The target is a STAS domain-containing protein: MKHSLHVLIRVGSHPGPVRVEAEGCLTAASATDLIRIIDHGARLDGCSRVWVDLFSLDHMDLSGVAALKDHARRHQAVAPHLPRLEIFAPTMPRPCDAAVCVHPFAGTDFSVAAVTR

The starting antibody Fv, with its heavy chain (HC) and light chain (LC) each numbered sequentially, was: VH: EVQLQESGPSLVKPSQTLSLTCSVTGDSITNHSWSWIRKFPGNKLEYMGYIYFDGDTVYHPSLKSRISITRDTSKNQHYLQLSSVTTEDTATYYCANKKGKYWGEGTLVTVSA VL: DIVLTQSPATLSVTPGDSVSLSCRASQSVSSRLHWYQQKSHESPRLLIKYASTSESGIPSRFSGSGSGTDFTLSINSVETEDFGMYFCQQSLVDPLTFGGGTKLEIK

Backbone model:
């Protein structure tokens, strides 16, 4: 099994929130990629806030989650003119234990899709 | 270990509302997004819709006027309601998590007079 | 809606053969294409996610490839327990959609 991160940025047809849906594995390494994608989402035309949805992840390391929370805090402090970042995570994350997760990180991909309601 | 089980009537009359329950054990339903999928005679699958962890829903456009997906976190259950059924709604109905890892056993619902 | 066209509709093989199943999307789904197996009287079982990533517990003889519009599920040395239906499913554009399926049957 490969450790990978798959991200979908869902944008509406009107000004409003952008949902960044993460799937796969969140580690310290993949968190760097996810942060870059979150920042891209925050700069999309019409974005009023960014909802980072972590509920579809397979695995979630404490270091990866900490990196995201630190980024959101710094983002609000350093770039208050950009949309606010809100992180939504399950209450009991399932870490990627090094003893169980032996495959190297295979990379990150992302896509942007329009929201149809 | 996460397990899903559908329950509800196996026979529904035309024009009635089909109501199904998905009971989840092994994890909280608030930790997942949940889907309803049906399989028609002839092995055609339809993704009916799903409900996000925050309660927001997405429905197949052909069903949007008749479908409701809801949940009750205190019972650890999510639900499908499909109103105004016809014989064309005869299918095996599955609940699943949105990622497709966990599936119920499926329940055959026949719509017949 | 994104239409997923699977071919062939039926594939008759002898155990030990290697086979490939095709799924074509009416527009790009990037890598958000997943493969399921469904045997008679069973629920669908996720085999491959994101075109090429095996789900936990799936035998290594199953592999997936492709991106965009053209995707392939490969089964190296088919075993008797592999016979049944195979479906592709896309998760990029709502409504989420399944392909029409390929039936893998014993020759």
């Amino acid at each position: 099994m490969k450790h990978s991160l798959h991200v979908l940025i869902r944008v509406g047809s009107h000004p409003g929130p952008v949902r960044v849906e993460a799937e796969g594995c969140l580690t310290a390494a993949s968190a760097t990629d996810l942060i870059r994608i979150i920042d891209h989402g925050a700069r999309l035309d019409g974005c009023s806030r960014v909802w980072v949805d972590l509920f579809s992840l397979d695995h979630m390391d404490l270091s990866g989650v900490a990196a995201l929370k630190d980024h959101a805090r710094r983002h609000q402090a350093v770039a208050p003119h950009l949309p606010r970042l809100e992180i939504f995570a399950p209450t009991m994350p399932r870490p990627c234990d090094a003893a169980v997760c032996v495959h190297p990180f295979a990379g990150t991909d992302f896509s942007v899709a329009a929201v149809t309601r | 270990e996460v397990q899903l089980q559908e329950s509800g009537p196996s026979l529904v009359k035309p024009s009635q509302t089909l109501s199904l329950t998905c009971s989840v054990t092994g994890d909280s339903i608030t930790n997942h997004s949940w889907s309803w999928i049906r399989k028609f005679p002839g092995n055609k699958l339809e993704y009916m819709g799903y409900i996000y962890f925050d309660g927001d829903t997405v429905y197949h456009p052909s069903l949007k006027s008749r479908i409701s997906i809801t949940r009750d976190t205190s019972k650890n259950q999510h639900y499908l309601q499909l109103s105004s059924v016809t014989t064309e709604d005869t299918a095996t109905y599955y609940c699943a998590n949105k990622k497709g890892k966990y599936w119920g056993e499926g329940t055959l619902v026949t719509v017949s007079a | 809606d994104i239409v997923l066209t699977q071919s062939p509709a039926t594939l008759s093989v002898t155990p030990g053969d290697s086979v490939s199943l095709s799924c074509r999307a009416s527009q790009s789904v990037s890598s958000r294409l997943h493969w399921y197996q469904q045997k008679s009287h069973e629920s669908p079982r996720l085999l491959i996610k994101y075109a090429s990533t095996s789900e936990s517990g799936i035998p290594s003889r199953f592999s997936g490839s492709g991106s965009g519009t053209d995707f392939t599920l490969s089964i190296n040395s088919v075993e008797t327990e592999d016979f049944g239906m195979y479906f592709c499913q896309q998760s990029l554009v709502d409504p989420l959609t399944f392909g029409g399926g390929t039936k893998l049957e014993i020759k």

Every structure and binding outcome here was computed, and none was measured.

The first design carried HC Asp54Phe, and our model suggested that it greatly hindered recognition of the target. In the parent, meaning the best design so far, this CDR-H2 aspartate formed a salt bridge with target Arg19. Phenylalanine has no charge to offer an arginine, a plausible cause of the loss, but the variant could not be placed reliably enough to read its contacts. The starting sequence remained the parent.

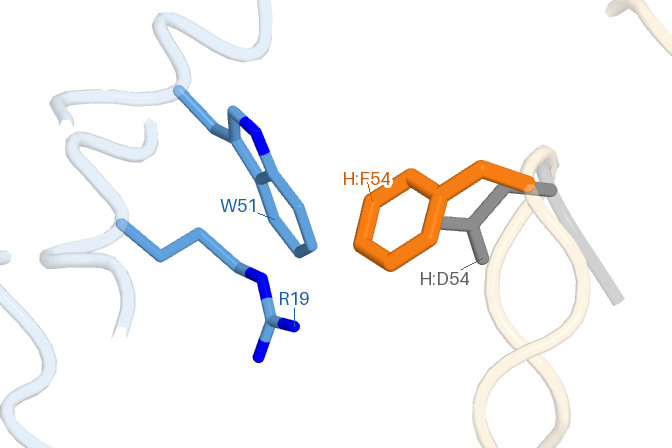
HC Asp54Phe is shown with the old side chain in gray, the new one in orange, and target Arg19 and Trp51 in blue. Dashes in these pictures mark polar contacts in a single prediction; a bond that most other predictions lack is treated as absent in the text.

For the HC Asn31Gln/LC Glu55Tyr variant, the interface was predicted to bind better. In CDR-H1, Asn31 had only grazed target Phe55 and Pro90. Glutamine, one methylene longer, hydrogen-bonded to the side chain and backbone of target Thr91, while its own backbone bonded to target Arg94. In CDR-L2, Glu55 had brushed target Met1, and tyrosine found no lasting partner. Meanwhile HC Lys99 lost a hydrogen bond to the backbone of target Ser56 and came close to target Arg94. The glutamine's bonds offered a possible explanation, although neither edit was tested alone. Both were carried forward.

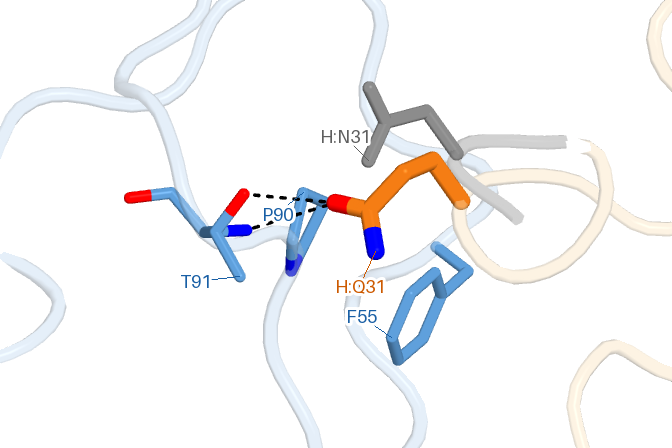
HC Asn31Gln is shown with target Phe55, Pro90 and Thr91.

The HC Val58Ser/LC Tyr50His design looked, in the model, like a better binder than its parent. Neither valine nor serine at CDR-H2 position 58 held a stable contact. In CDR-L2, the smaller histidine kept the tyrosine's packing against target His6 and its hydrogen bond to target Glu23, but no longer packed against that glutamate. These contacts did not explain the gain. The design became the parent.

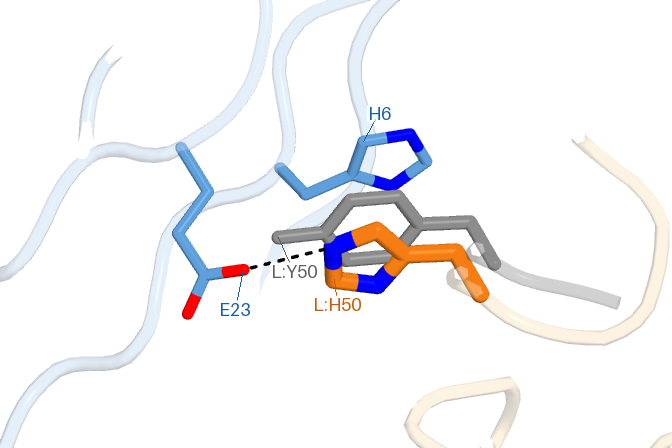
LC Tyr50His is shown with target His6 and Glu23.

When HC Lys99Thr was introduced, the modelled complex was tighter. This CDR-H3 lysine had packed against target Ser56, hydrogen-bonded to the backbone of target Leu57 and formed a salt bridge with target Asp58, but it also lay near the positive target Arg94. Threonine kept only the packing, and LC Ser56 settled against target Asp97. Relief of charge repulsion may have outweighed the lost bonds, a reminder to judge a salt bridge together with its neighbors. The edit was kept.

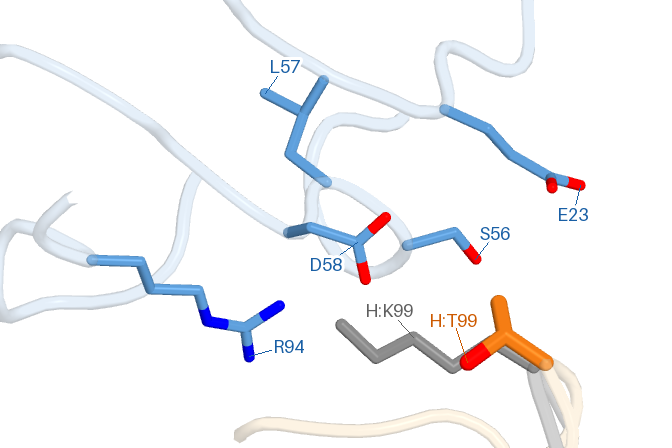
HC Lys99Thr is shown with target Glu23, Ser56, Leu57, Asp58 and Arg94.

Given HC Phe53Leu/LC Arg32Trp, the design was expected to fall far short of the parent in binding. In CDR-H2, Phe53 had rested on target Asp53, Phe55 and Phe88, and leucine no longer reached the last of these. In CDR-L1, Arg32 had packed against target Leu8 and paired with target Glu23. Tryptophan spread across target His6, Val7 and Leu8 but gave up the salt bridge. HC Gln31 also lost its hydrogen bonds. New packing apparently could not replace the lost aromatic and polar contacts, and both edits were dropped.

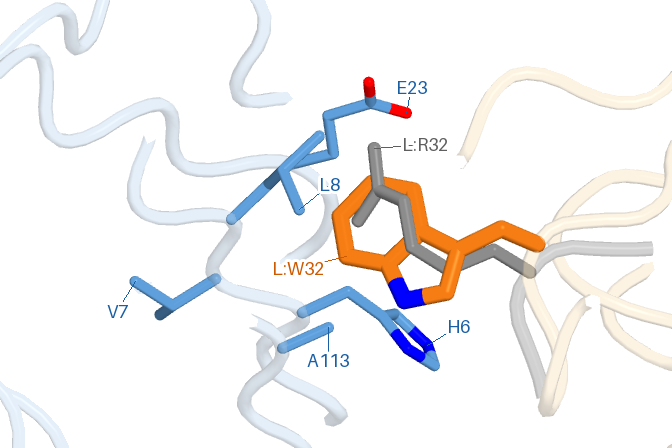
LC Arg32Trp is shown with target His6, Val7, Leu8, Glu23 and Ala113.

The binder with LC Ser30Thr/LC Ser31Tyr was predicted to bind about as avidly as the parent. In CDR-L1, Thr30 turned a glancing contact with target Ser111 into a hydrogen bond, while Tyr31, like the serine before it, only skimmed target Asp109. The light chain gained packing against target His103 and Ala113 but lost it at target Asp97. These changes may have offset one another, and the parent was retained.

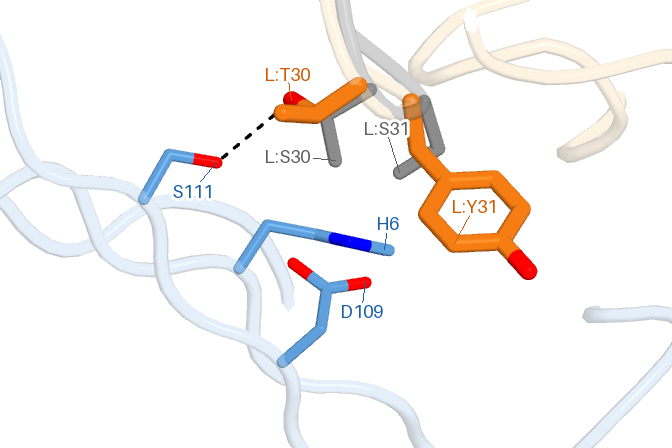
LC Ser30Thr/LC Ser31Tyr is shown with target His6, Asp109 and Ser111.

Our model suggested that HC Thr99Leu/LC Ser30His severely hindered recognition. Leucine kept the threonine's contact with target Ser56 and also pressed against target Glu23, while histidine lost the serine's faint touch on target Ser111. Elsewhere, hydrogen bonds from HC Tyr50 to target Arg10 and from the HC Gln31 backbone to target Arg94 disappeared. A larger, oily side chain beside a carboxylate may have disturbed the fit, although the histidine could also have contributed. Neither edit was kept.

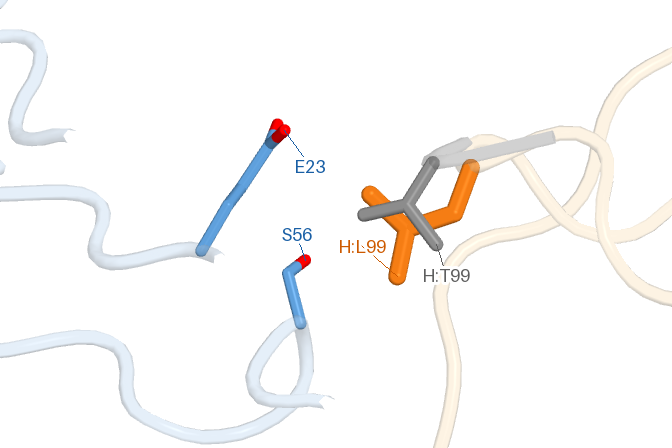
HC Thr99Leu is shown with target Glu23 and Ser56.

For the HC His32Tyr variant, computed binding was essentially unchanged. This CDR-H1 histidine had hydrogen-bonded to target Arg94, and tyrosine packed against it instead. Aromatic rings can lie favorably along an arginine, so one interaction may have stood in for the other. The parent kept its histidine.

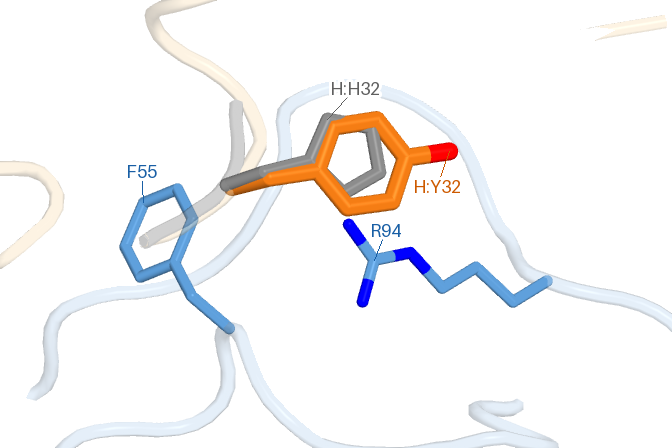
HC His32Tyr is shown with target Phe55 and Arg94.

The HC His32Met/LC Ser31Tyr design looked like neither a better nor a worse binder in the prediction. Methionine gave up the hydrogen bond to target Arg94 and only brushed that residue and target Phe55. LC Tyr31 again made little contact with target Asp109. LC Thr53 gained a hydrogen bond and packing with target His103, while LC Ser56 lost its packing against target Asp97. The histidine's bond seemed either dispensable or compensated, and the parent stood.

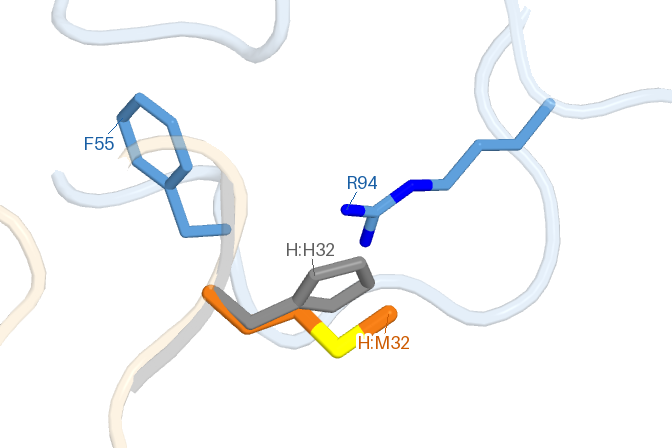
HC His32Met is shown with target Phe55 and Arg94.

With HC Thr57Arg introduced, the predicted complex was about as tight as before. Neither residue at this CDR-H2 position engaged the target consistently, which probably explained why the added length and charge mattered so little. The edit was not carried forward.

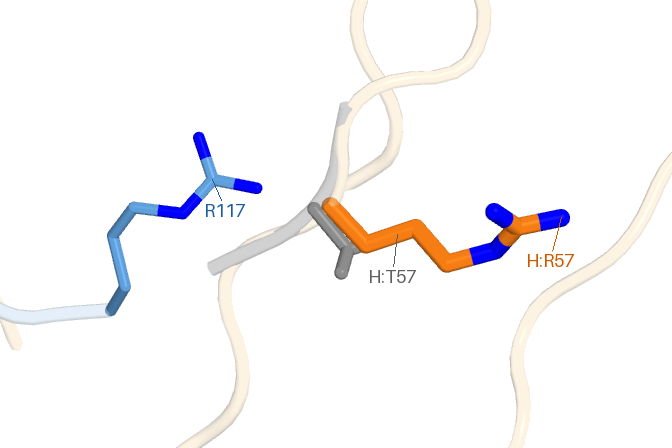
HC Thr57Arg is shown with target Arg117.

Given HC Tyr52Leu/HC Ser58Thr, the design was expected to roughly equal the parent in binding. In CDR-H2, Tyr52 had hydrogen-bonded to target Arg10 and Glu21 and packed against target Arg19 and Glu21. Leucine retained only the Arg19 packing, and HC Thr58 made a marginal contact with target Arg10 that serine had lacked. The contacts did not explain why such losses were tolerated. The parent was unchanged.

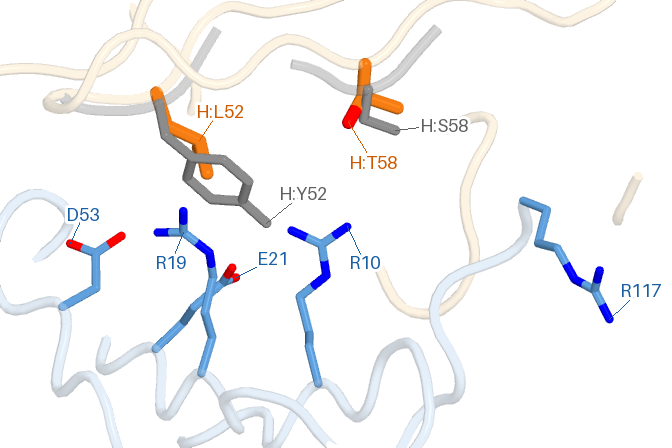
HC Tyr52Leu/HC Ser58Thr is shown with target Arg10, Arg19, Glu21, Asp53 and Arg117.

The binder with HC Lys98Arg/LC Ser31Asn was predicted to bind less avidly than the parent. In CDR-H3, arginine preserved the lysine's salt bridge with target Glu21 and added another with target Asp53, but brought its charge close to target Arg10. LC Asn31 hydrogen-bonded to target His6 and Ser111, where serine had merely grazed target Asp109. However, HC Tyr50 lost its bond to target Arg10, as did the HC Gln31 backbone to target Arg94. Repulsion and these losses may have outweighed the additions, and both edits were discarded.

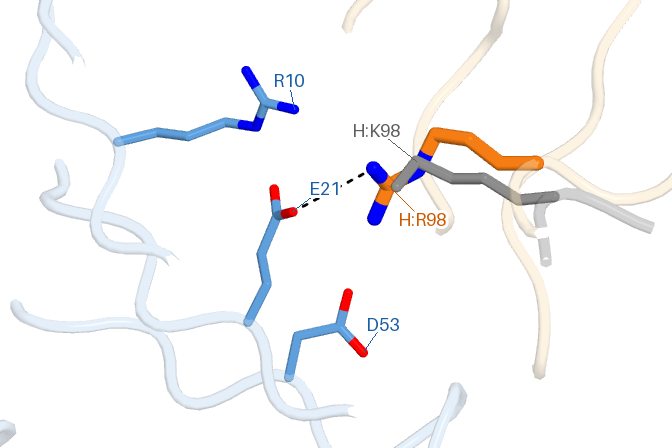
HC Lys98Arg is shown with target Arg10, Glu21 and Asp53.

Our model suggested that HC Asp54Trp/LC His50Thr strongly impaired recognition. Tryptophan exchanged the salt bridge with target Arg19 for packing across target Arg19, Trp51, Asp53 and Phe88. Threonine preserved the histidine's contacts with target His6 and Glu23. HC Tyr50 and HC Tyr52 lost their hydrogen bonds to target Arg10, while target Arg94 lost its bond to HC Gln31 and gained a like-charged neighbor in HC Lys101. Together with the earlier HC Asp54Phe design, this suggested that aromatic bulk was a poor substitute for the aspartate. The parent was retained.

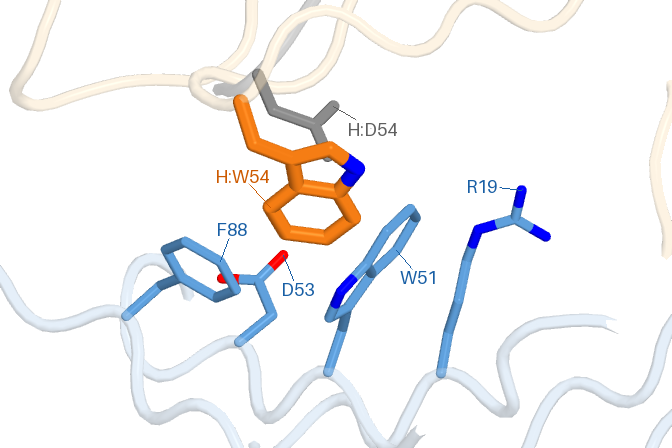
HC Asp54Trp is shown with target Arg19, Trp51, Asp53 and Phe88.

For the HC His32Gln/LC Ser56Trp variant, the modelled interface bound much as the parent's did. Glutamine lost the histidine's hydrogen bond to target Arg94, touching it and target Phe55 only lightly. In CDR-L2, tryptophan kept the serine's packing against target Asp97 without its hydrogen bond. Neither bond appeared essential, and neither edit was adopted.

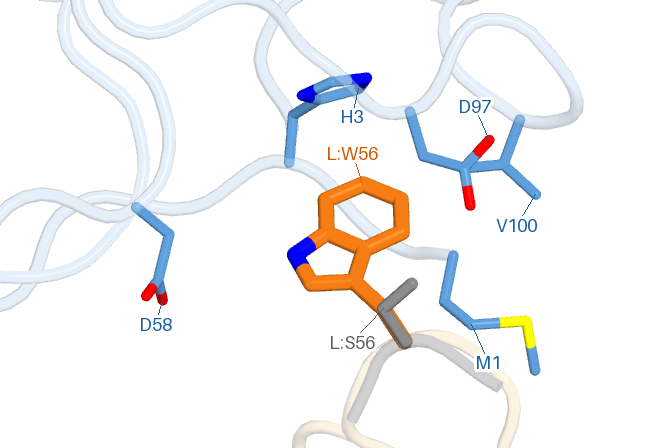
LC Ser56Trp is shown with target Met1, His3, Asp58, Asp97 and Val100.

The HC Phe53Ile/LC Asp94Phe design looked like a far worse binder than the parent in the model. Isoleucine held on to target Phe55 but lost the ring's contacts with target Asp53 and Phe88. In CDR-L3, replacing Asp94 removed a salt bridge with target Arg10, and phenylalanine found no stable partner. HC Tyr50 and HC Tyr52 also lost their bonds to that arginine. Either the reduced packing or the missing charge could have been responsible, and the edits were dropped.

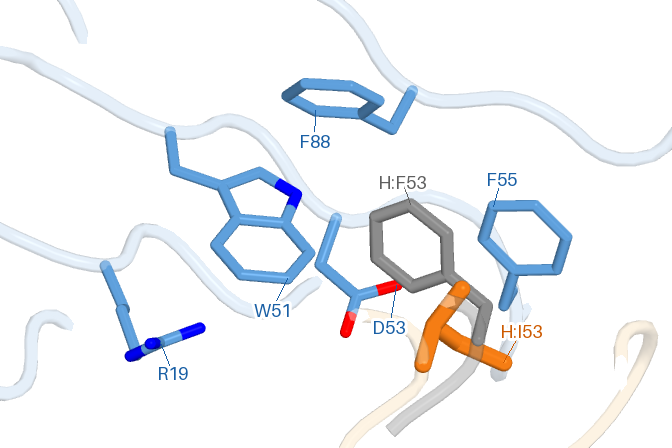
HC Phe53Ile is shown with target Arg19, Trp51, Asp53, Phe55 and Phe88.

The best design overall carried HC Asn31Gln/HC Val58Ser/HC Lys99Thr/LC Tyr50His/LC Glu55Tyr. It had a confidently modelled interface and was predicted to bind far better than the start.

Its sequence was: VH: EVQLQESGPSLVKPSQTLSLTCSVTGDSITQHSWSWIRKFPGNKLEYMGYIYFDGDTSYHPSLKSRISITRDTSKNQHYLQLSSVTTEDTATYYCANKTGKYWGEGTLVTVSA VL: DIVLTQSPATLSVTPGDSVSLSCRASQSVSSRLHWYQQKSHESPRLLIKHASTSYSGIPSRFSGSGSGTDFTLSINSVETEDFGMYFCQQSLVDPLTFGGGTKLEIK

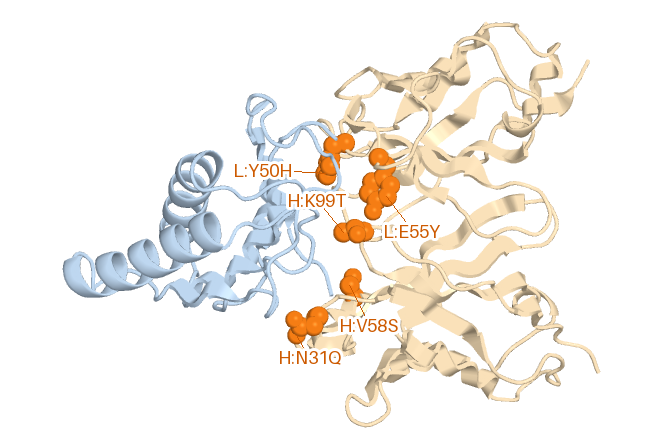
The whole final complex is shown with the target in pale blue, the binder in pale orange, and side chains that differ from the start as orange spheres.

The predictions favored a binder that matched the charges on the target's strands: HC Asp54 against Arg19, LC Asp94 against Arg10, HC Lys98 against Glu21, and LC Arg32 and LC Lys49 against Glu23. Of these, only HC Asp54 was edited alone. They also favored an aromatic ring at HC 53, lying across target Asp53, Phe55 and Phe88, although its aliphatic replacements always came with another edit.

Around that core, the preferred design had a small, neutral threonine at HC 99 beside target Ser56, a glutamine at HC 31 reaching target Thr91, and a histidine at LC 50 bonding to target Glu23. HC 32, 52 and 57 and LC 56 tolerated the replacements tried, without predicted gain.

The changes to avoid, by these predictions, were bulky aromatics at HC 54, positive charge close to target Arg10 or Arg94, and trading the core salt bridges for hydrophobic packing. Designs that lost the hydrogen bond from HC Tyr50 to target Arg10, or from the HC Gln31 backbone to target Arg94, were consistently predicted to bind worse, even when they gained contacts elsewhere.